# Antibody replacements at the HybG interface

The target was the hydrogenase-2 operon protein HybG from Fodinibacter luteus, and the binder was an antibody Fv.

Target sequence: MCLGEIAQIVTVGPGREAVARGTSRVLELSLITLDEPVRPGDWVVVHSGFALSRLEPDEAREALALREAAPGPTPDPPMKGSA

Starting design: VH: QVQLVQSGAEVKKPGASVKVSCKASGYSFTGTFIHWVRQAPGQGLEWMGYIETDGVTTEYNQKFKDRVTMTRDTSTSTVYMELSSLRSEDTAVYYCARERLMPLGFDYWGQGTLVTVSS VL: DVVMTQSPLSLPVTLGQPASISCRSSQSLHLILGLTLLHWFQQRPGQSPRRLIYKASNRDSGVPDRFSGSGSGTDFTLKISRVEAEDVGVYYCSQSVDLPATFGGGTKVEIK

Computed backbone of the complex, before any changes:
Amino acid sequence: MCLGEIAQIVTVGPGREAVARGTSRVLELSLITLDEPVRPGDWVVVHSGFALSRLEPDEAREALALREAAPGPTPDPPMKGSA
Amino acid sequence: QVQLVQSGAEVKKPGASVKVSCKASGYSFTGTFIHWVRQAPGQGLEWMGYIETDGVTTEYNQKFKDRVTMTRDTSTSTVYMELSSLRSEDTAVYYCARERLMPLGFDYWGQGTLVTVSS
Amino acid sequence: DVVMTQSPLSLPVTLGQPASISCRSSQSLHLILGLTLLHWFQQRPGQSPRRLIYKASNRDSGVPDRFSGSGSGTDFTLKISRVEAEDVGVYYCSQSVDLPATFGGGTKVEIK
Repeated sequence: MCLGEIAQIVTVGPGREAVARGTSRVLELSLITLDEPVRPGDWVVVHSGFALSRLEPDEAREALALREAAPGPTPDPPMKGSA
Repeated sequence: QVQLVQSGAEVKKPGASVKVSCKASGYSFTGTFIHWVRQAPGQGLEWMGYIETDGVTTEYNQKFKDRVTMTRDTSTSTVYMELSSLRSEDTAVYYCARERLMPLGFDYWGQGTLVTVSS
Repeated sequence: DVVMTQSPLSLPVTLGQPASISCRSSQSLHLILGLTLLHWFQQRPGQSPRRLIYKASNRDSGVPDRFSGSGSGTDFTLKISRVEAEDVGVYYCSQSVDLPATFGGGTKVEIK
């Protein structure tokens, strides 16, 4: 499975839809691929507009750190504890 | 009452760095977002970036990303913005602004910090 | 980047008369679940910006009801039904759909 985008839930609708914030943009998501509820503030892995899984806060932190470790001219890794 | 109190005005020479502080009070600091926005004299508003006060997300405007660093100290409810390699066009008032729930918009702003860059 | 275009740049108004400020975005700010991520700020002379309207039409706490916001998609309007002396300042629209957050160029409201 490819690394998905990590997003934080902003609002959850009644029809298995949600709005979430990604790293640089707001996302409109379908929740139909999740078998567990999500709430505002929860983190999810997103692929092709679907929330594939919910992450615990520690898992989200690690997943975001991996994406920020990407090489190249990386001007500003987050300066939070050695992730 | 929500307050964001910023550090005082700074005068810098080109090539130096400046670090502006923004101390929050009157609300639960953690779980929120602090943005930095600047305004050059007689000009409009320009977003510089944000930092999540106790999480892992930080994003910078591409224009500044190689010169700006935002940090926080949760024990003092303070966020810092450091801008390096200063140029005269960096002369501006620098504001911190709170966003309680992204992306619903900034709701409270600091008083602003004038940074003057002159040779 | 989402470009925000305001008009007019300068808006002289007689006290007690209405004022209308236009903001246009280069892409839709409307999302599902009733979210329209367009916000209005007021900056009085010598002061920090203050949020007036969030999500296109919601007045912030303490904002007089003479201020109203409307619009959807890419076209938005801020109205002041009866301008008062304290309304002098520069008004900015802003979007929060994409980073970087971007602002309109501002509309200076002044009493003529």

The site spanned target strands carrying V10, V19, R21, V26 and E28, a loop through T23 and S24, and a helix carrying R61 and L64. Numbering is sequential along each chain, with antibody residues marked heavy or light. All structures and binding effects were computed, not measured. Each trial was compared with the reference, the best design up to that point.

## Trial 1: heavy P103G, light D98N

Applied to the starting design, heavy P103G with light D98N strongly disfavored predicted binding. The proline had packed against target V10 and V26, while the aspartate had grazed target S24 and R25. No reliable pose emerged. A more flexible loop or the lost charge may have been responsible.

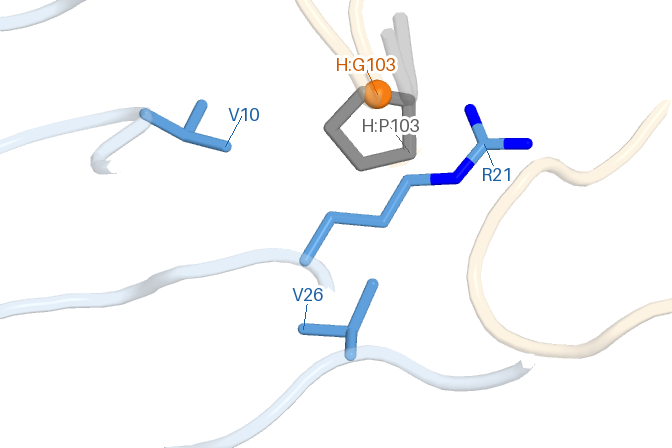
Heavy P103G near target V10, R21 and V26, with the old side chain gray, the new orange and the target blue. These views use one predicted model apiece and draw its polar contacts as dashes; the text follows the consensus of the predictions, so the two can differ.

## Trial 2: light L33R, L35Q

Light L33R with L35Q was a large predicted setback. Light L33 had covered target T11 to G13, E17 and A18, and light L35 had rested on target V19. The variant could not be placed confidently, perhaps because polar side chains suited this patch poorly.

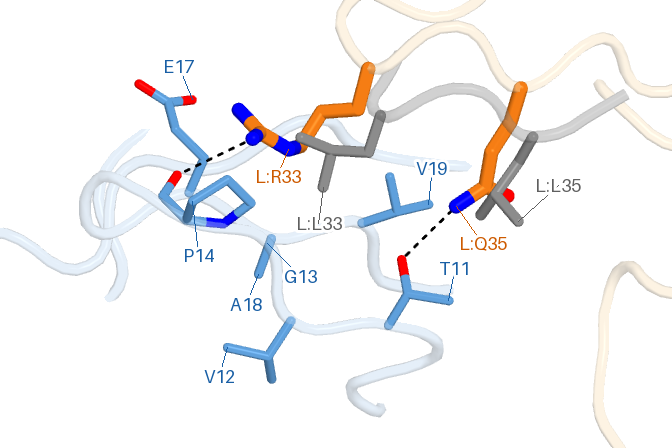
Light L33R and L35Q beside target T11, G13, E17 and V19.

## Trial 3: heavy D54Q, V56I, E59L

The predicted effect of heavy D54Q, V56I and E59L was positive, and they entered the reference. In a shifted pose, heavy Q54 made a backbone hydrogen bond with target R61, where aspartate had held no steady contact. The larger heavy I56 kept target R61 and exchanged L64 for W43 and P57. Heavy position 59 moved from target T23 to S24. Better nonpolar packing plausibly helped, although no replacement was isolated.

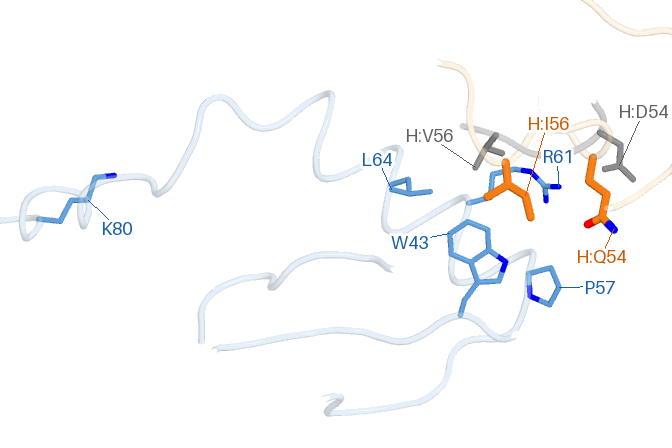
Heavy V56I and D54Q near target W43, P57, R61 and L64.

## Trial 4: heavy I56L, L101T, light L31H

Heavy I56L and L101T with light L31H seemed to hurt predicted binding badly. The Fv took a different pose, with heavy position 56 off target W43, P57 and R61. Heavy T101 lay on target T11 and G13, whereas leucine had brushed Q8 to V10, P40 and G41. Light position 31 left target V26 and E28 to pack against V10 and hydrogen-bond to its backbone. The new contacts apparently did not compensate.

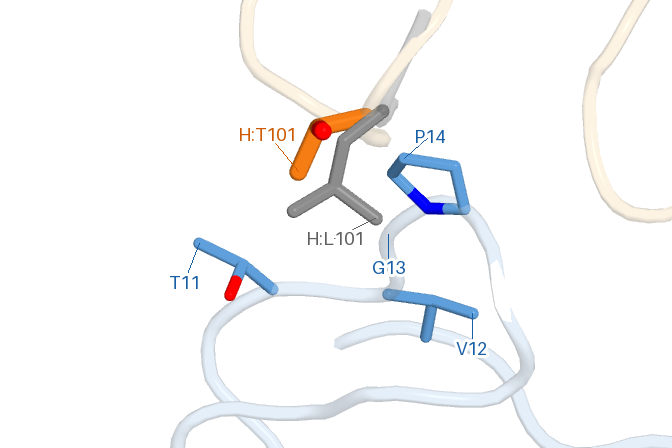
Heavy L101T near target T11 to P14, with the old binder overlaid on the new pose.

## Trial 5: heavy Y50S, light L35I

Heavy Y50S with light L35I favored predicted binding, and both were kept. Light I35 packed on target T11 and V19 as leucine had. Heavy positions 50 and 57 lost their hydrogen bonds to target R21, but heavy E99 gained a salt bridge to it. Removing the bulky tyrosine may have let that charge pair form. Light L37 also regained contact with target V26.

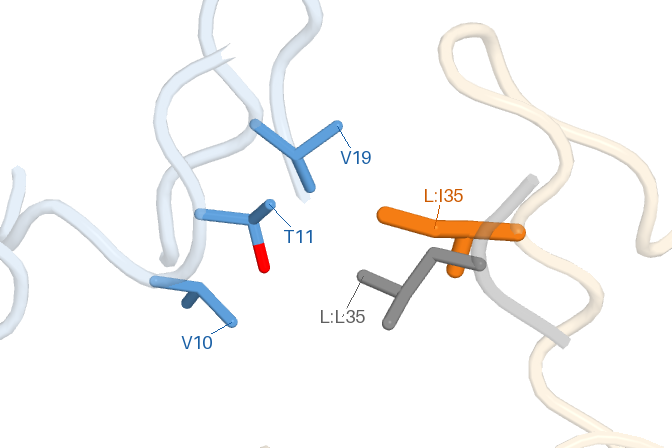
Light L35I against target V10, T11 and V19.

## Trial 6: heavy F33L, P103L, light V97R

Heavy F33L and P103L with light V97R amounted to a neutral change in the prediction, and the reference stood. Heavy L33 still packed on target R21. Light R97 kept the main-chain hydrogen bond to target V26, which needs no particular side chain. Heavy position 103 lost its packing on target V10, R21 and V26, and the contacts did not explain why this was tolerated.

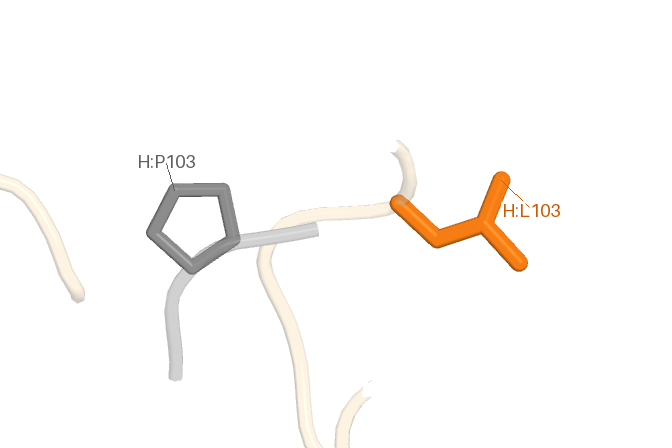
Heavy P103L, with the old binder overlaid on the new pose and no target residue close enough to draw.

## Trial 7: heavy I56D, E99W

The modelled effect of heavy I56D and E99W was strongly negative, leaving no dependable pose. The isoleucine had nestled among target W43, P57, A60 and R61, a largely nonpolar surface likely to resist a carboxylate. Tryptophan could not reproduce the glutamate's salt bridge to target R21. Either loss could have mattered.

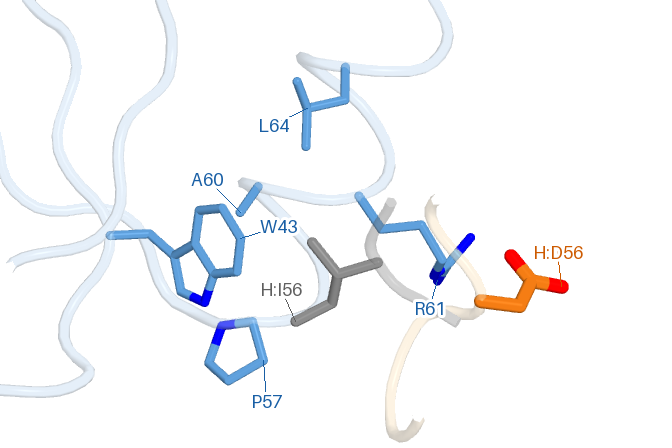
Heavy I56D near target W43, P57, A60 and R61, overlaid on the earlier pose.

## Trial 8: heavy F33N, E99Q, light I32H

Heavy F33N and E99Q with light I32H appeared to weaken predicted binding sharply, and placement became uncertain. The heavy replacements removed both a ring packed on target R21 and the charge paired with it. Light I32 had lain against target E17, V19 and E28, with a backbone hydrogen bond to E28. Disturbing both regions was probably too costly.

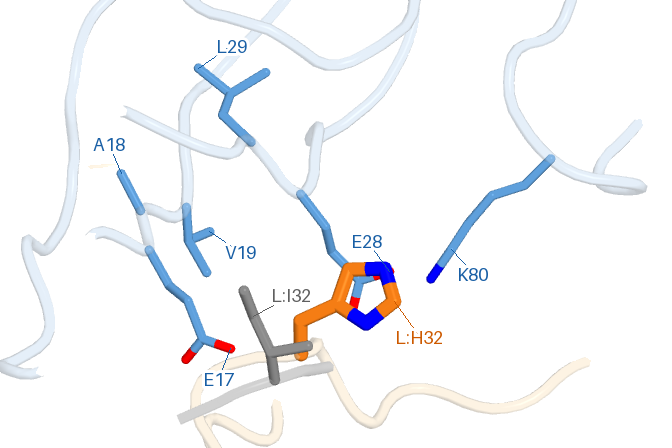
Light I32H near target E17, V19 and E28, overlaid on the earlier pose.

## Trial 9: heavy P103R, light L99E

Applied to the reference, heavy P103R with light L99E strongly disfavored modelled binding. Light E99 preserved the packing and main-chain bond at target S24. Heavy R103 lost the proline's contacts with target V10, R21 and V26, and heavy I56 slid from target W43 and P57 toward A65. Since heavy L103 had lost the same contacts without a net penalty, the added charges or that slide seemed likelier causes.

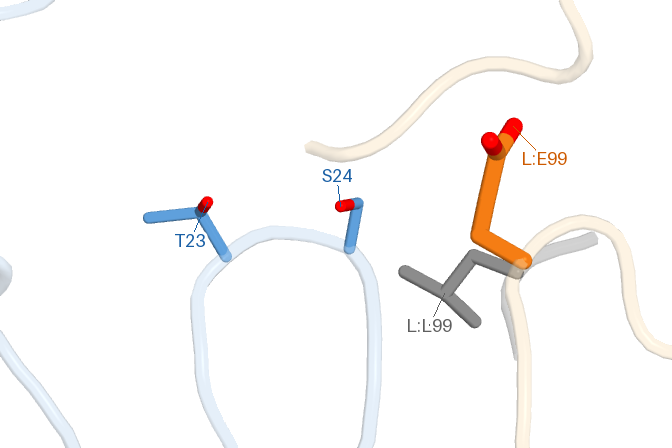
Light L99E beside target T23 and S24.

## Trial 10: light L31N, D98T

Light L31N with D98T was a major predicted setback, yielding no trustworthy pose. The leucine had packed on target V26 and E28, and the aspartate had lightly touched target S24 and R25. The variant may have missed the hydrophobic cover, the negative charge, or both.

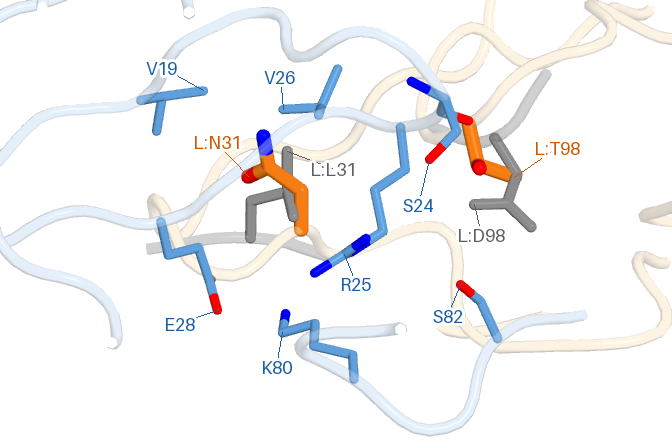
Light L31N and D98T near target S24, R25, V26 and E28, overlaid on the earlier pose.

## Trial 11: heavy T57S, light V97L

The computed effect of heavy T57S and light V97L was positive, and both were carried forward. Heavy position 57 still only skimmed target W43 and L64, and light position 97 kept its main-chain bond to target V26. These unchanged contacts did not explain the gain.

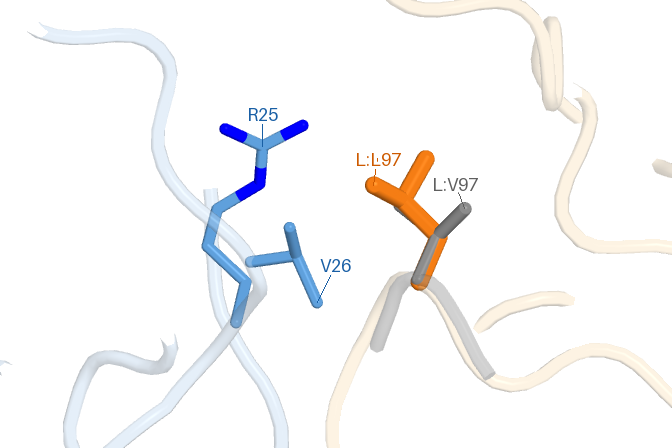
Light V97L beside target R25 and V26.

## Trial 12: heavy R100Y, light L31G, L99F

Heavy R100Y with light L31G and L99F looked very damaging to predicted binding. Heavy position 100 lost its backbone hydrogen bond to target R21, and light G31 merely brushed target E28, where leucine had packed on it and V26. Light F99 kept its hold on target S24 and spread onto R21, T23, R25 and V26. The pose shifted, drawing heavy I56 off target A60 and R61. The losses seemed to outweigh the broader aromatic contact.

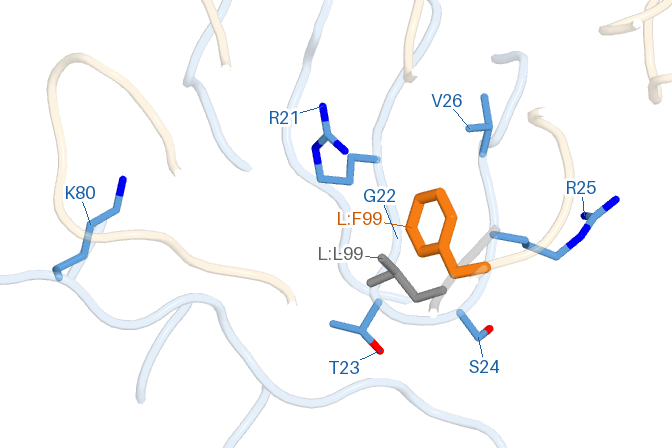
Light L99F along target R21 to V26.

## Trial 13: heavy I56D, L101W, light L97R

Heavy I56D and L101W with light L97R heavily disfavored predicted binding. In a shifted pose, heavy D56 left the target W43 patch. Heavy L101 had packed on target Q8, V10, P40 and G41 and made a backbone bond with R21, but tryptophan, perhaps too bulky, only grazed T11. Light R97 kept its bond to target V26 while approaching the like-charged R25. Arginine there had been tolerated in trial 6, making the heavy replacements likelier causes.

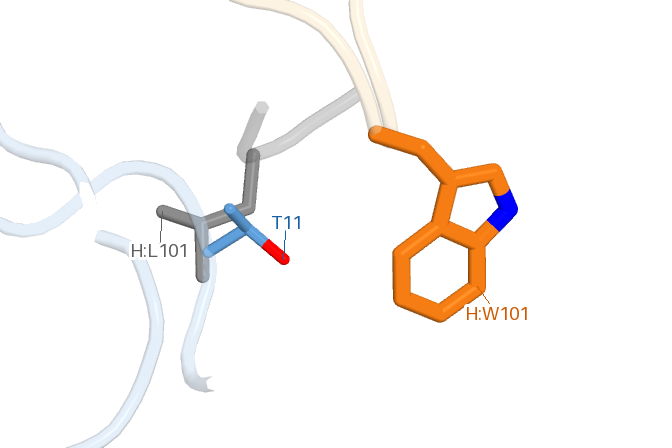
Heavy L101W near target T11, with the old binder overlaid on the new pose.

## Trial 14: heavy L59S, P103L, light I32L

Heavy L59S and P103L with light I32L came out as a large predicted setback. Heavy L103 retained the packing on target V10 and V26, but heavy S59 barely reached target T23, where leucine had packed. Light L32 held target E28 and lost E17 and V19, and heavy R100 lost its bond to target R21. With heavy P103L tolerated earlier, the lost packing at the other two positions seemed the better explanation.

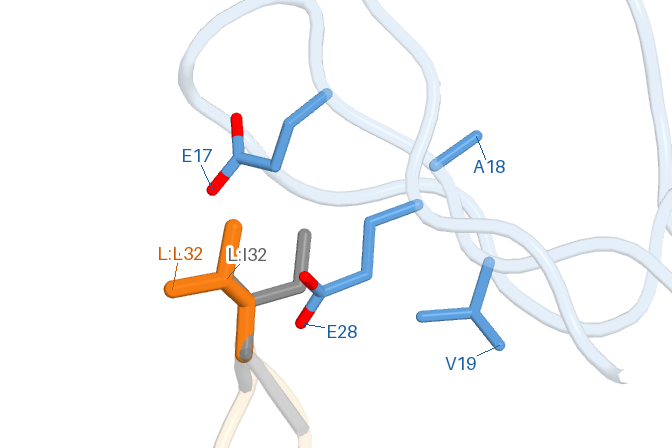
Light I32L near target E17, V19 and E28.

## Trial 15: heavy L101P, light D98G

The predicted effect of heavy L101P and light D98G was negative. Proline kept the backbone bond to target R21 but gave up the packing on Q8, V10, P40 and G41. Glycine removed the salt bridge that light D98 made with target R25 in this reference. The pose shifted, and light I32 left target E17 and V19. Both side-chain losses plausibly contributed.

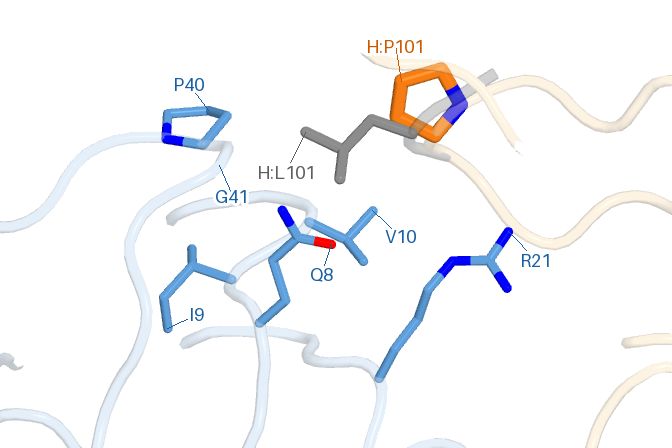
Heavy L101P near target Q8, V10, R21, P40 and G41.

## The resulting design

The best design came from trial 11 and was predicted to bind far better than the start, with a confidently modelled interface. It carried heavy Y50S, D54Q, V56I, T57S and E59L, and light L35I and V97L.

Final design: VH: QVQLVQSGAEVKKPGASVKVSCKASGYSFTGTFIHWVRQAPGQGLEWMGSIETQGISTLYNQKFKDRVTMTRDTSTSTVYMELSSLRSEDTAVYYCARERLMPLGFDYWGQGTLVTVSS VL: DVVMTQSPLSLPVTLGQPASISCRSSQSLHLILGITLLHWFQQRPGQSPRRLIYKASNRDSGVPDRFSGSGSGTDFTLKISRVEAEDVGVYYCSQSLDLPATFGGGTKVEIK

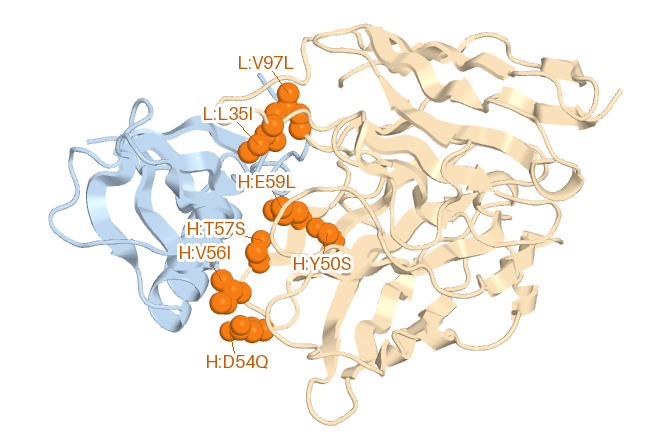
The final complex, with the target pale blue, the binder pale orange and side chains differing from the start as orange spheres.

## What HybG wanted from a binder

The predictions favored aliphatic side chains over the target's strands: light L31 on target V26 and E28, light I32 and I35 around target V19, light L33 by target G13 and E17, and heavy L101 by target V10 and P40. They also favored heavy I56 between target W43 and the helix, and heavy L59 on target T23.

Acidic partners were favored for the target's arginines, heavy E99 for R21 and light D98 for R25, along with a small residue at heavy 50. Light 97 and 99 bonded to target V26 and S24 through the main chain, and those bonds survived side-chain changes.

Variants that removed those acids, made the aliphatic positions polar, or resized heavy L101 were predicted to bind worse, as were those swapping heavy I56 or light I32 for leucine. Because replacements always came in groups, these preferences remained inferences.